User: The target is an acyl-CoA thioesterase from Chloroflexota, possibly just one domain of it. Where does this minibinder sit?

Target: MRSARRQDVEYKVRIGWGDVDFGRVIYWVRYFNYVEHAIGEWMVSKGATWPELVLNRGIGMPATHLEVRFVRPARLQELVRIELSVKNVSRRGCSFHFAFRRDRDGELLAYGYVDRRFIDINAFRGTTLPDDVYQLFVDMERESSHAVDFNELERALASAKQDNRADAQAGGRAHQVGKE

Starting binder: MIEEIILNEDGSLIIPMAGPKDKKGKPVIKTIVKIKLENDDPEYKKEFKEHNKELAEFLKEKYL

Predicted complex (target, then binder):
Amino acid sequence: MRSARRQDVEYKVRIGWGDVDFGRVIYWVRYFNYVEHAIGEWMVSKGATWPELVLNRGIGMPATHLEVRFVRPARLQELVRIELSVKNVSRRGCSFHFAFRRDRDGELLAYGYVDRRFIDINAFRGTTLPDDVYQLFVDMERESSHAVDFNELERALASAKQDNRADAQAGGRAHQVGKE
Amino acid sequence: MIEEIILNEDGSLIIPMAGPKDKKGKPVIKTIVKIKLENDDPEYKKEFKEHNKELAEFLKEKYL
Repeated sequence: MRSARRQDVEYKVRIGWGDVDFGRVIYWVRYFNYVEHAIGEWMVSKGATWPELVLNRGIGMPATHLEVRFVRPARLQELVRIELSVKNVSRRGCSFHFAFRRDRDGELLAYGYVDRRFIDINAFRGTTLPDDVYQLFVDMERESSHAVDFNELERALASAKQDNRADAQAGGRAHQVGKE
Repeated sequence: MIEEIILNEDGSLIIPMAGPKDKKGKPVIKTIVKIKLENDDPEYKKEFKEHNKELAEFLKEKYL
């Protein structure tokens, strides 16, 4: 059970009417809200809260680069899991990687990352984390190191497309004869 | 504050945004948002492109 703490970084959400666009797709802006909420829950589970970091320590971590890639639509009333990792932890920044999966079958719905920079919120400039906060992020990186990785997901999807293309070429025209 | 809206041919959006400003009014942090589709289904591609085109036009009129 060395790196099997993926369940500690899961967050589940039920897709509601306000989340879907014309009955097919979650409004993609809502994915960002879900990610931020899941990160907050993860930090609370480690004894770190936004009021403590921001109000008492003066530490913010605004996003500098945010990317989401949509793979499959989520449907009304589906239960969705959010898997999280933190990567490239330093005293000056980190990167959260995330994946959204349909809970019932594990299908990948969306994935992405949020690069973050630590700042002094009073001076609005980059800062270096104090040791206790830094160690918290180091521990989060260690326990989540194999949970989700944006580059691995990107490669897995590229490999799956190549396999599907090869399968279609091997038999696709014969199967497509009756297509109107 | 949205600085630019880049809509690519594949329907992906890239939105550079100015972050919080210091006392002199200068942006301290910039944020780049990217929204992309990784699905080959022609119907899903079409819907994704149409939605992002409409959003880009709205944001351009509203904020640019």

Reply: It lies along the target's strand from T64 to F70, pairing with it through the backbone of its own third strand. Binder loops reach toward target I119 and F124, and the binder's helix lies near target W28 and P73. Every structure and outcome here is computed, with no experimental confirmation.

User: What do K34Y and Y44N do to the binder?

Reply: The pair is disfavored by the calculation. In the strand, tyrosine 34 keeps the backbone hydrogen bonds but loses contact with target H65. In the helix, Y44 rests against target R72 and P73, which the smaller asparagine only grazes. Losing that ring may be costly, but the replacements are not separated, and the starting design stays.

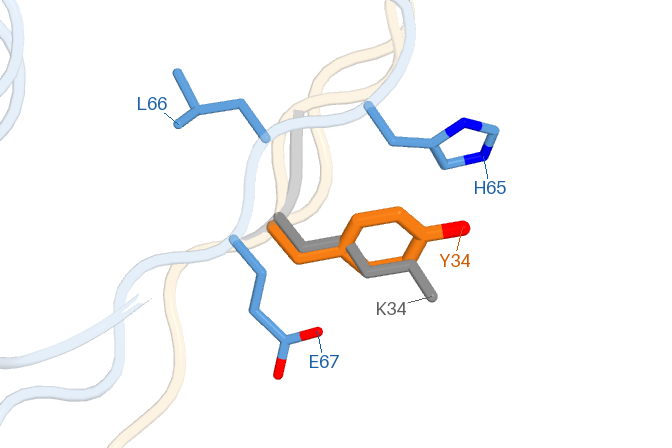
K34Y near target H65, L66 and E67, with the old side chain gray, the new one orange and target residues blue. Each close-up shows one of several predicted models, with close polar atoms joined by dashes; a bond that most other predictions lack is treated as absent in the text.

User: What about K36I, in the binder's third strand?

Reply: It is predicted to be neutral and is not kept. Lysine forms a salt bridge with target E67 but lies near the like charge of target R69. Isoleucine leans on both and retains the backbone pairing, so losing an attraction and a repulsion may roughly cancel.

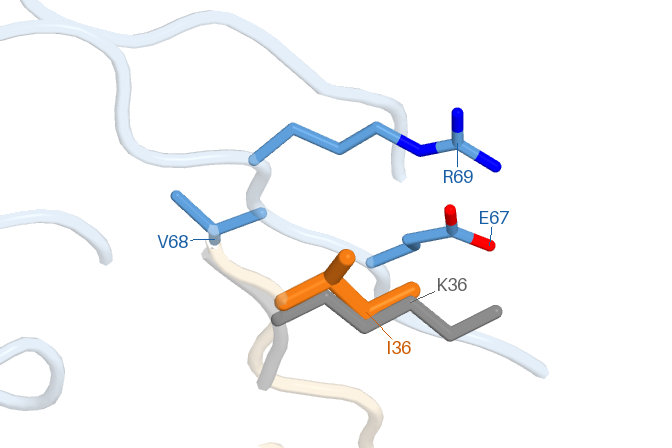
K36I beside target E67, V68 and R69.

User: How does a trial of I29V with K34E go?

Reply: It comes out ahead in the prediction and becomes the best design so far. In the binder's loop, valine 29 keeps contact with target P62 and trades I119 for T64. Glutamate 34 adds a hydrogen bond to target H65, despite sitting near the negative E67. Binder V28 also gains a backbone hydrogen bond to target R117 and contact with R125. Neither replacement can be credited alone.

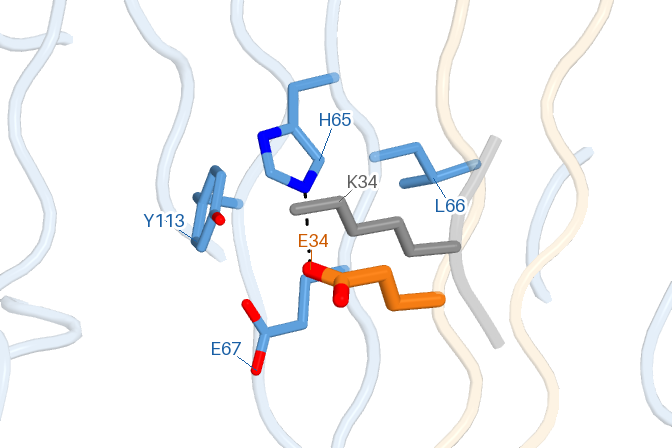
K34E with target H65, L66, E67 and Y113.

User: Suppose the binder then takes K36F, E38W and E47Y.

Reply: Predicted affinity is lower, so all three are dropped. Each removes a salt bridge to the target: binder K36 with E67, E38 with R69, and E47 with R24. E38's hydrogen bond to target Y111 goes too. Phenylalanine lies against target E67 and R69, tryptophan reaches V71, L157 and K161, and tyrosine scarcely meets R24. Aromatic bulk apparently cannot make up for the combined polar losses.

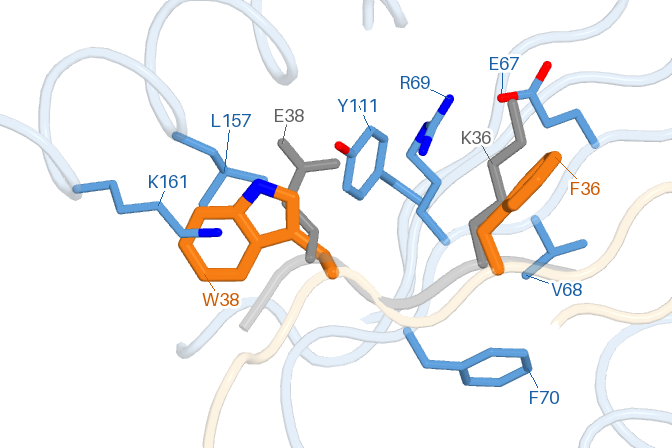
E38W and K36F among target E67, R69, F70, Y111, L157 and K161.

User: And V29G together with E34K?

Reply: This combination is predicted to be deleterious and is set aside. Glycine has no side chain to take over valine's contacts with target P62 and T64, and it may loosen the loop, since binder V28 loses its bond to target R117. Lysine 34 also gives up the hydrogen bond to target H65.

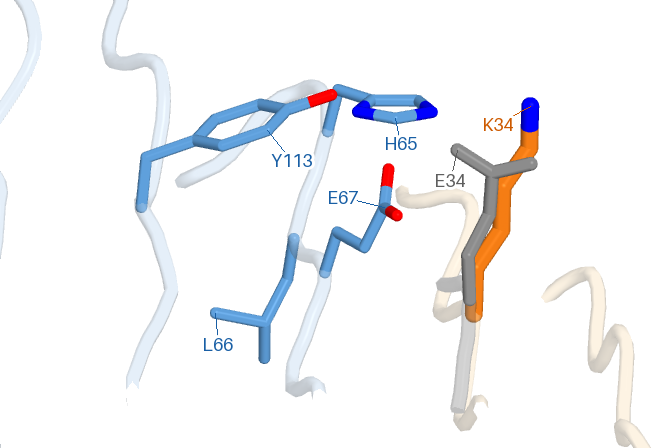
E34K near target H65, L66, E67 and Y113.

User: What happens with K21R and D22P in the binder's loop?

Reply: The prediction is essentially unchanged, and neither is retained. Both original residues only brush target F124. Arginine does the same, while proline settles against the aromatic ring, a reasonable nonpolar match that brings no evident benefit here.

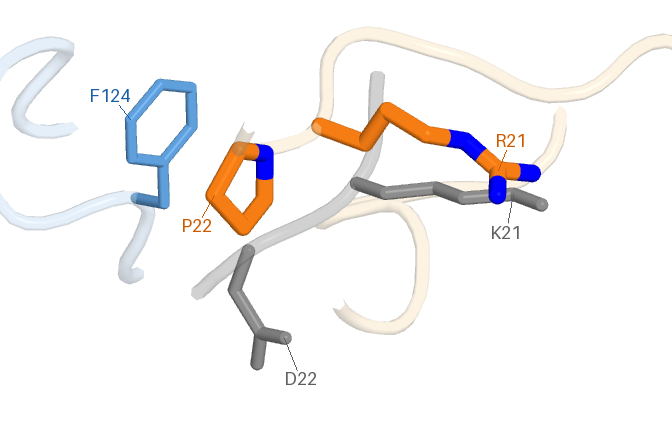
D22P and K21R near target F124.

User: Does I35L in the strand make a difference?

Reply: It is predicted to be neutral, so isoleucine stays. Binder I35 touches target F32 and F70, whereas leucine touches V68 and F70. Either shape seems to suit this hydrophobic patch. Elsewhere, binder E47 loses its salt bridge to target R24.

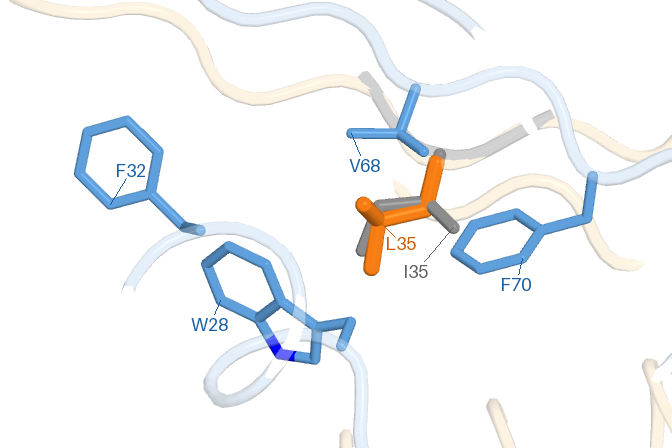
I35L among target W28, F32, V68 and F70.

User: What about P16H, in the binder's second strand?

Reply: It is expected to enhance affinity and joins the best design so far. Neither residue makes lasting contact with the target, and a few contacts elsewhere disappear, so the interface does not explain the gain. Proline lacks the backbone NH used in strand pairing, so histidine might help the binder's own sheet.

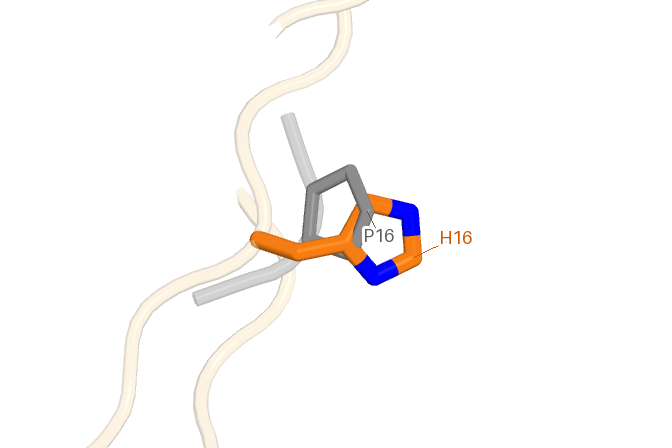
P16H, with no target residue close enough to be drawn.

User: How do K36I, N39S and L55A fare together?

Reply: They are favored by the calculation, and all three carry forward. Isoleucine 36 again exchanges the salt bridge for nonpolar contact with target E67 and R69. In the loop, serine 39 loses asparagine's hydrogen bond to the backbone of target V71. In the helix, position 55 makes only glancing contact before and after.

Nearby, binder H51 gains a hydrogen bond to the backbone of target F22 and contact with I26, while binder E47 meets target F22. The smaller alanine may let the helix settle differently, but this trial cannot assign credit, and K36I alone is neutral in the starting design.

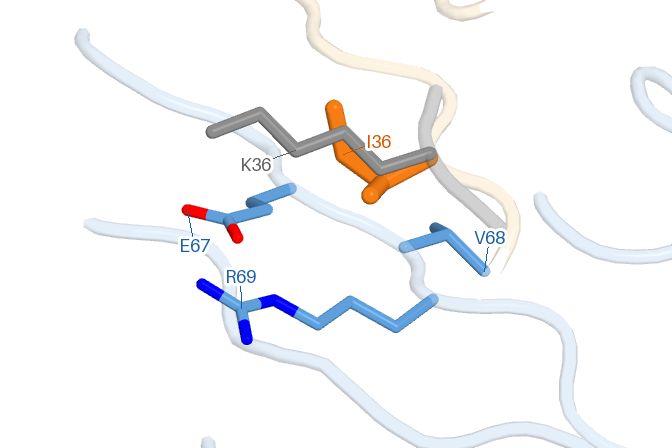
K36I alongside target E67, V68 and R69.

User: What follows from E38Q and F58I?

Reply: Predicted affinity is about level, and the pair is not adopted. Glutamine 38 turns the salt bridge with target R69 into a hydrogen bond and still touches Y111, though without bonding to it. In the binder's helix, position 58 moves from target V25 and I26 to R24. A neutral polar group at 38 appears tolerable, at least in this pairing.

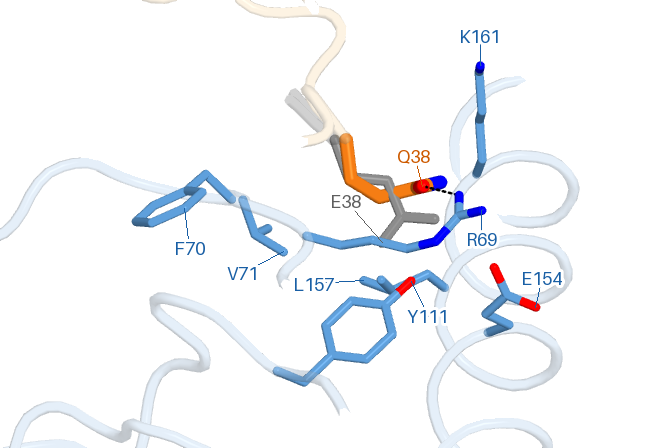
E38Q with target R69, F70, V71 and Y111.

User: How does I35L behave in this newer background?

Reply: Again the calculation shows no real preference, and I35 remains. Leucine preserves isoleucine's contacts with target W28 and F70 and adds V68. Hydrophobic character probably matters more here than where the side chain branches.

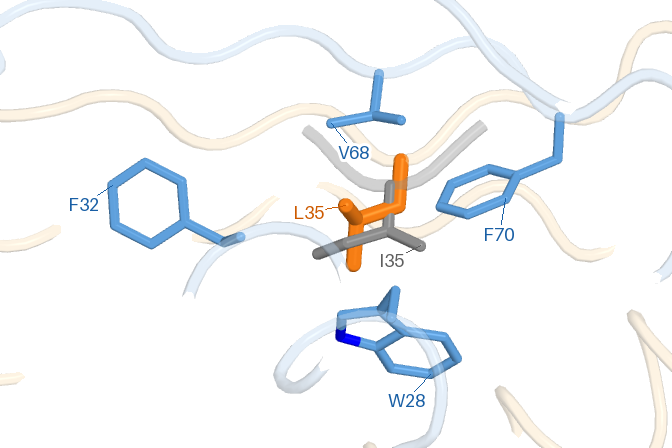
I35L surrounded by target W28, F32, V68 and F70.

User: And I32T in the binder's strand?

Reply: It comes out even and is not taken up. Threonine keeps the backbone hydrogen bonds to target T64 and L66 and the contact with H65. Both residues are beta-branched and suit strands, which may explain why the added polarity matters little.

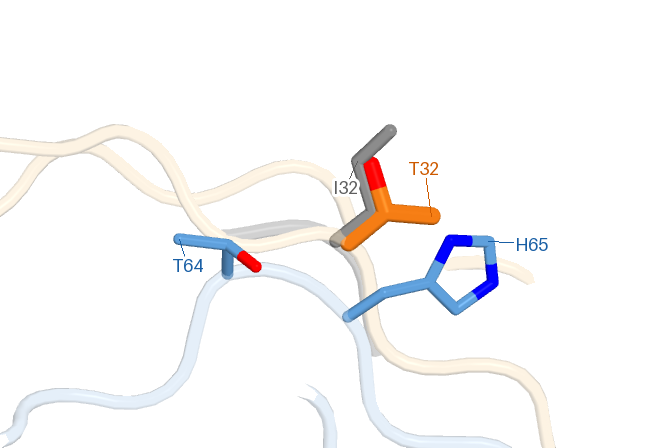
I32T next to target T64 and H65.

User: What does V28I do in the binder's loop?

Reply: It is expected to leave affinity much the same, so valine stays. Valine touches target I119 and F124, but isoleucine touches only F124. The extra carbon finds no new partner.

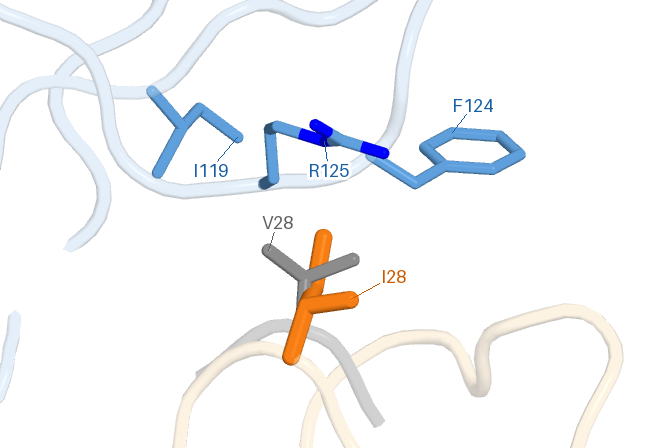
V28I near target I119, F124 and R125.

User: What about E34K by itself?

Reply: It is predicted to be neutral and is not kept. Lysine loses the hydrogen bond to target H65 but removes the like-charge pairing with E67, and the backbone bonds persist. This suggests that glycine drives the setback of V29G with E34K, although the background differs.

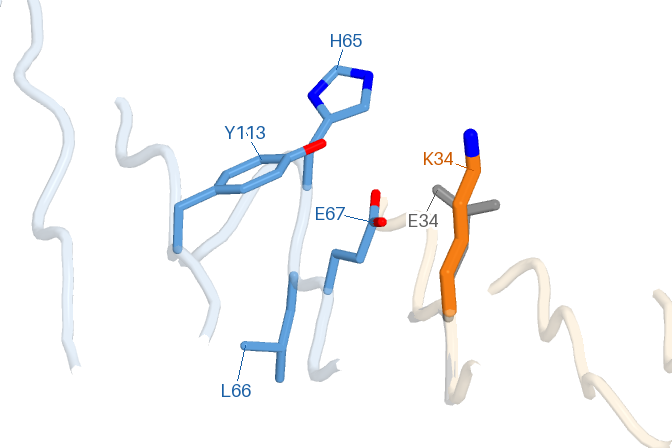
E34K beside target H65, L66, E67 and Y113.

User: How do T31I and Y44F turn out?

Reply: They come out behind in the prediction and are discarded. Each removes a hydroxyl. Binder T31 hydrogen-bonds to the backbone of target A63, which isoleucine's side chain cannot do, and its contact with A63 and T64 fades. Phenylalanine 44 stays against the target from F70 to P73 but loses F22. Either loss could be responsible.

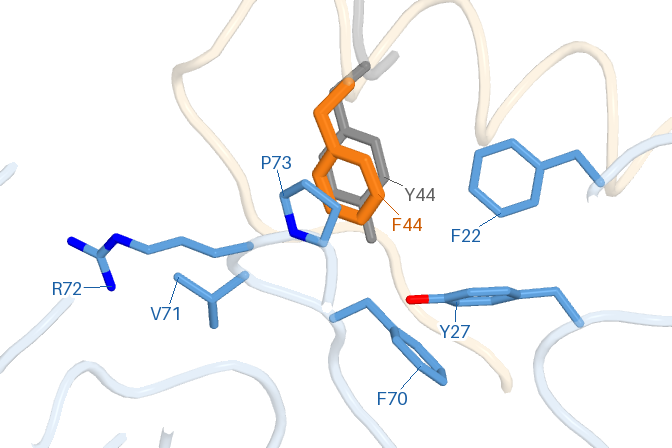
Y44F among target F22, Y27, F70, V71, R72 and P73.

User: And E34R?

Reply: Predicted affinity hardly moves, so glutamate stays. Arginine gains a salt bridge with target E67 and gives up the hydrogen bond to H65. With glutamate, lysine and arginine faring alike, the shared backbone bonds to target L66 and V68 probably matter more than charge.

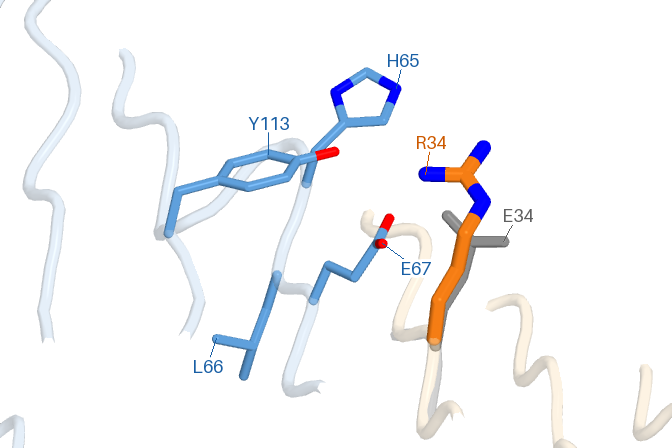
E34R with target H65, L66, E67 and Y113.

User: Which design is best overall, and what does this target want?

Reply: The best carries P16H, I29V, K34E, K36I, N39S and L55A. It comes out far ahead of the start in the prediction, with a confidently modelled interface.

Final binder: MIEEIILNEDGSLIIHMAGPKDKKGKPVVKTIVEIILESDDPEYKKEFKEHNKEAAEFLKEKYL

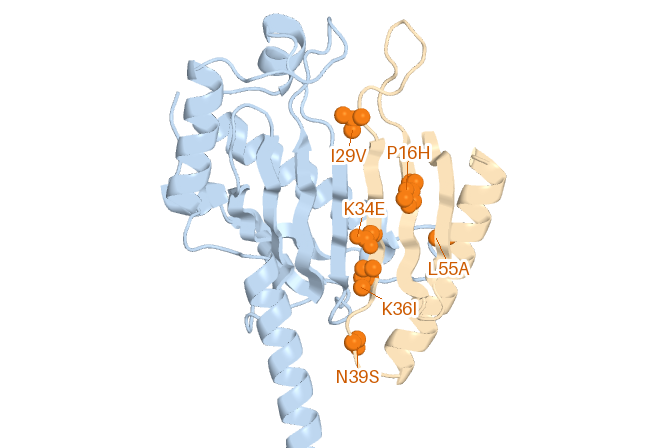
The whole final complex, with the target pale blue, the binder pale orange and side chains that differ from the start as orange spheres.

The predictions favor a binder whose positions 32, 34, 36 and 38 pair through the backbone with the target from T64 to F70. Side chains at 32, 34 and 36 have some latitude, while 38 suits glutamate or glutamine facing target R69. Binder 33 and 35 are hydrophobic in the favored designs, covering target F32, W28 and F70. Small branched residues suit binder 28 and 29, near target F124 and P62.

The favored design also keeps binder T31 bonded to target A63, and a non-proline residue at 16. Along its helix, Y44 and F48 cover the target around F70, H51 bonds to the backbone near target V25, and N52 bonds to target W28.

The calculation disfavors combinations that put glycine at binder 29, replace Y44, remove the T31 hydroxyl, or exchange the charged residues at 36, 38 and 47 for aromatics. Each of those warnings rests on replacements made together, so the individual costs remain uncertain.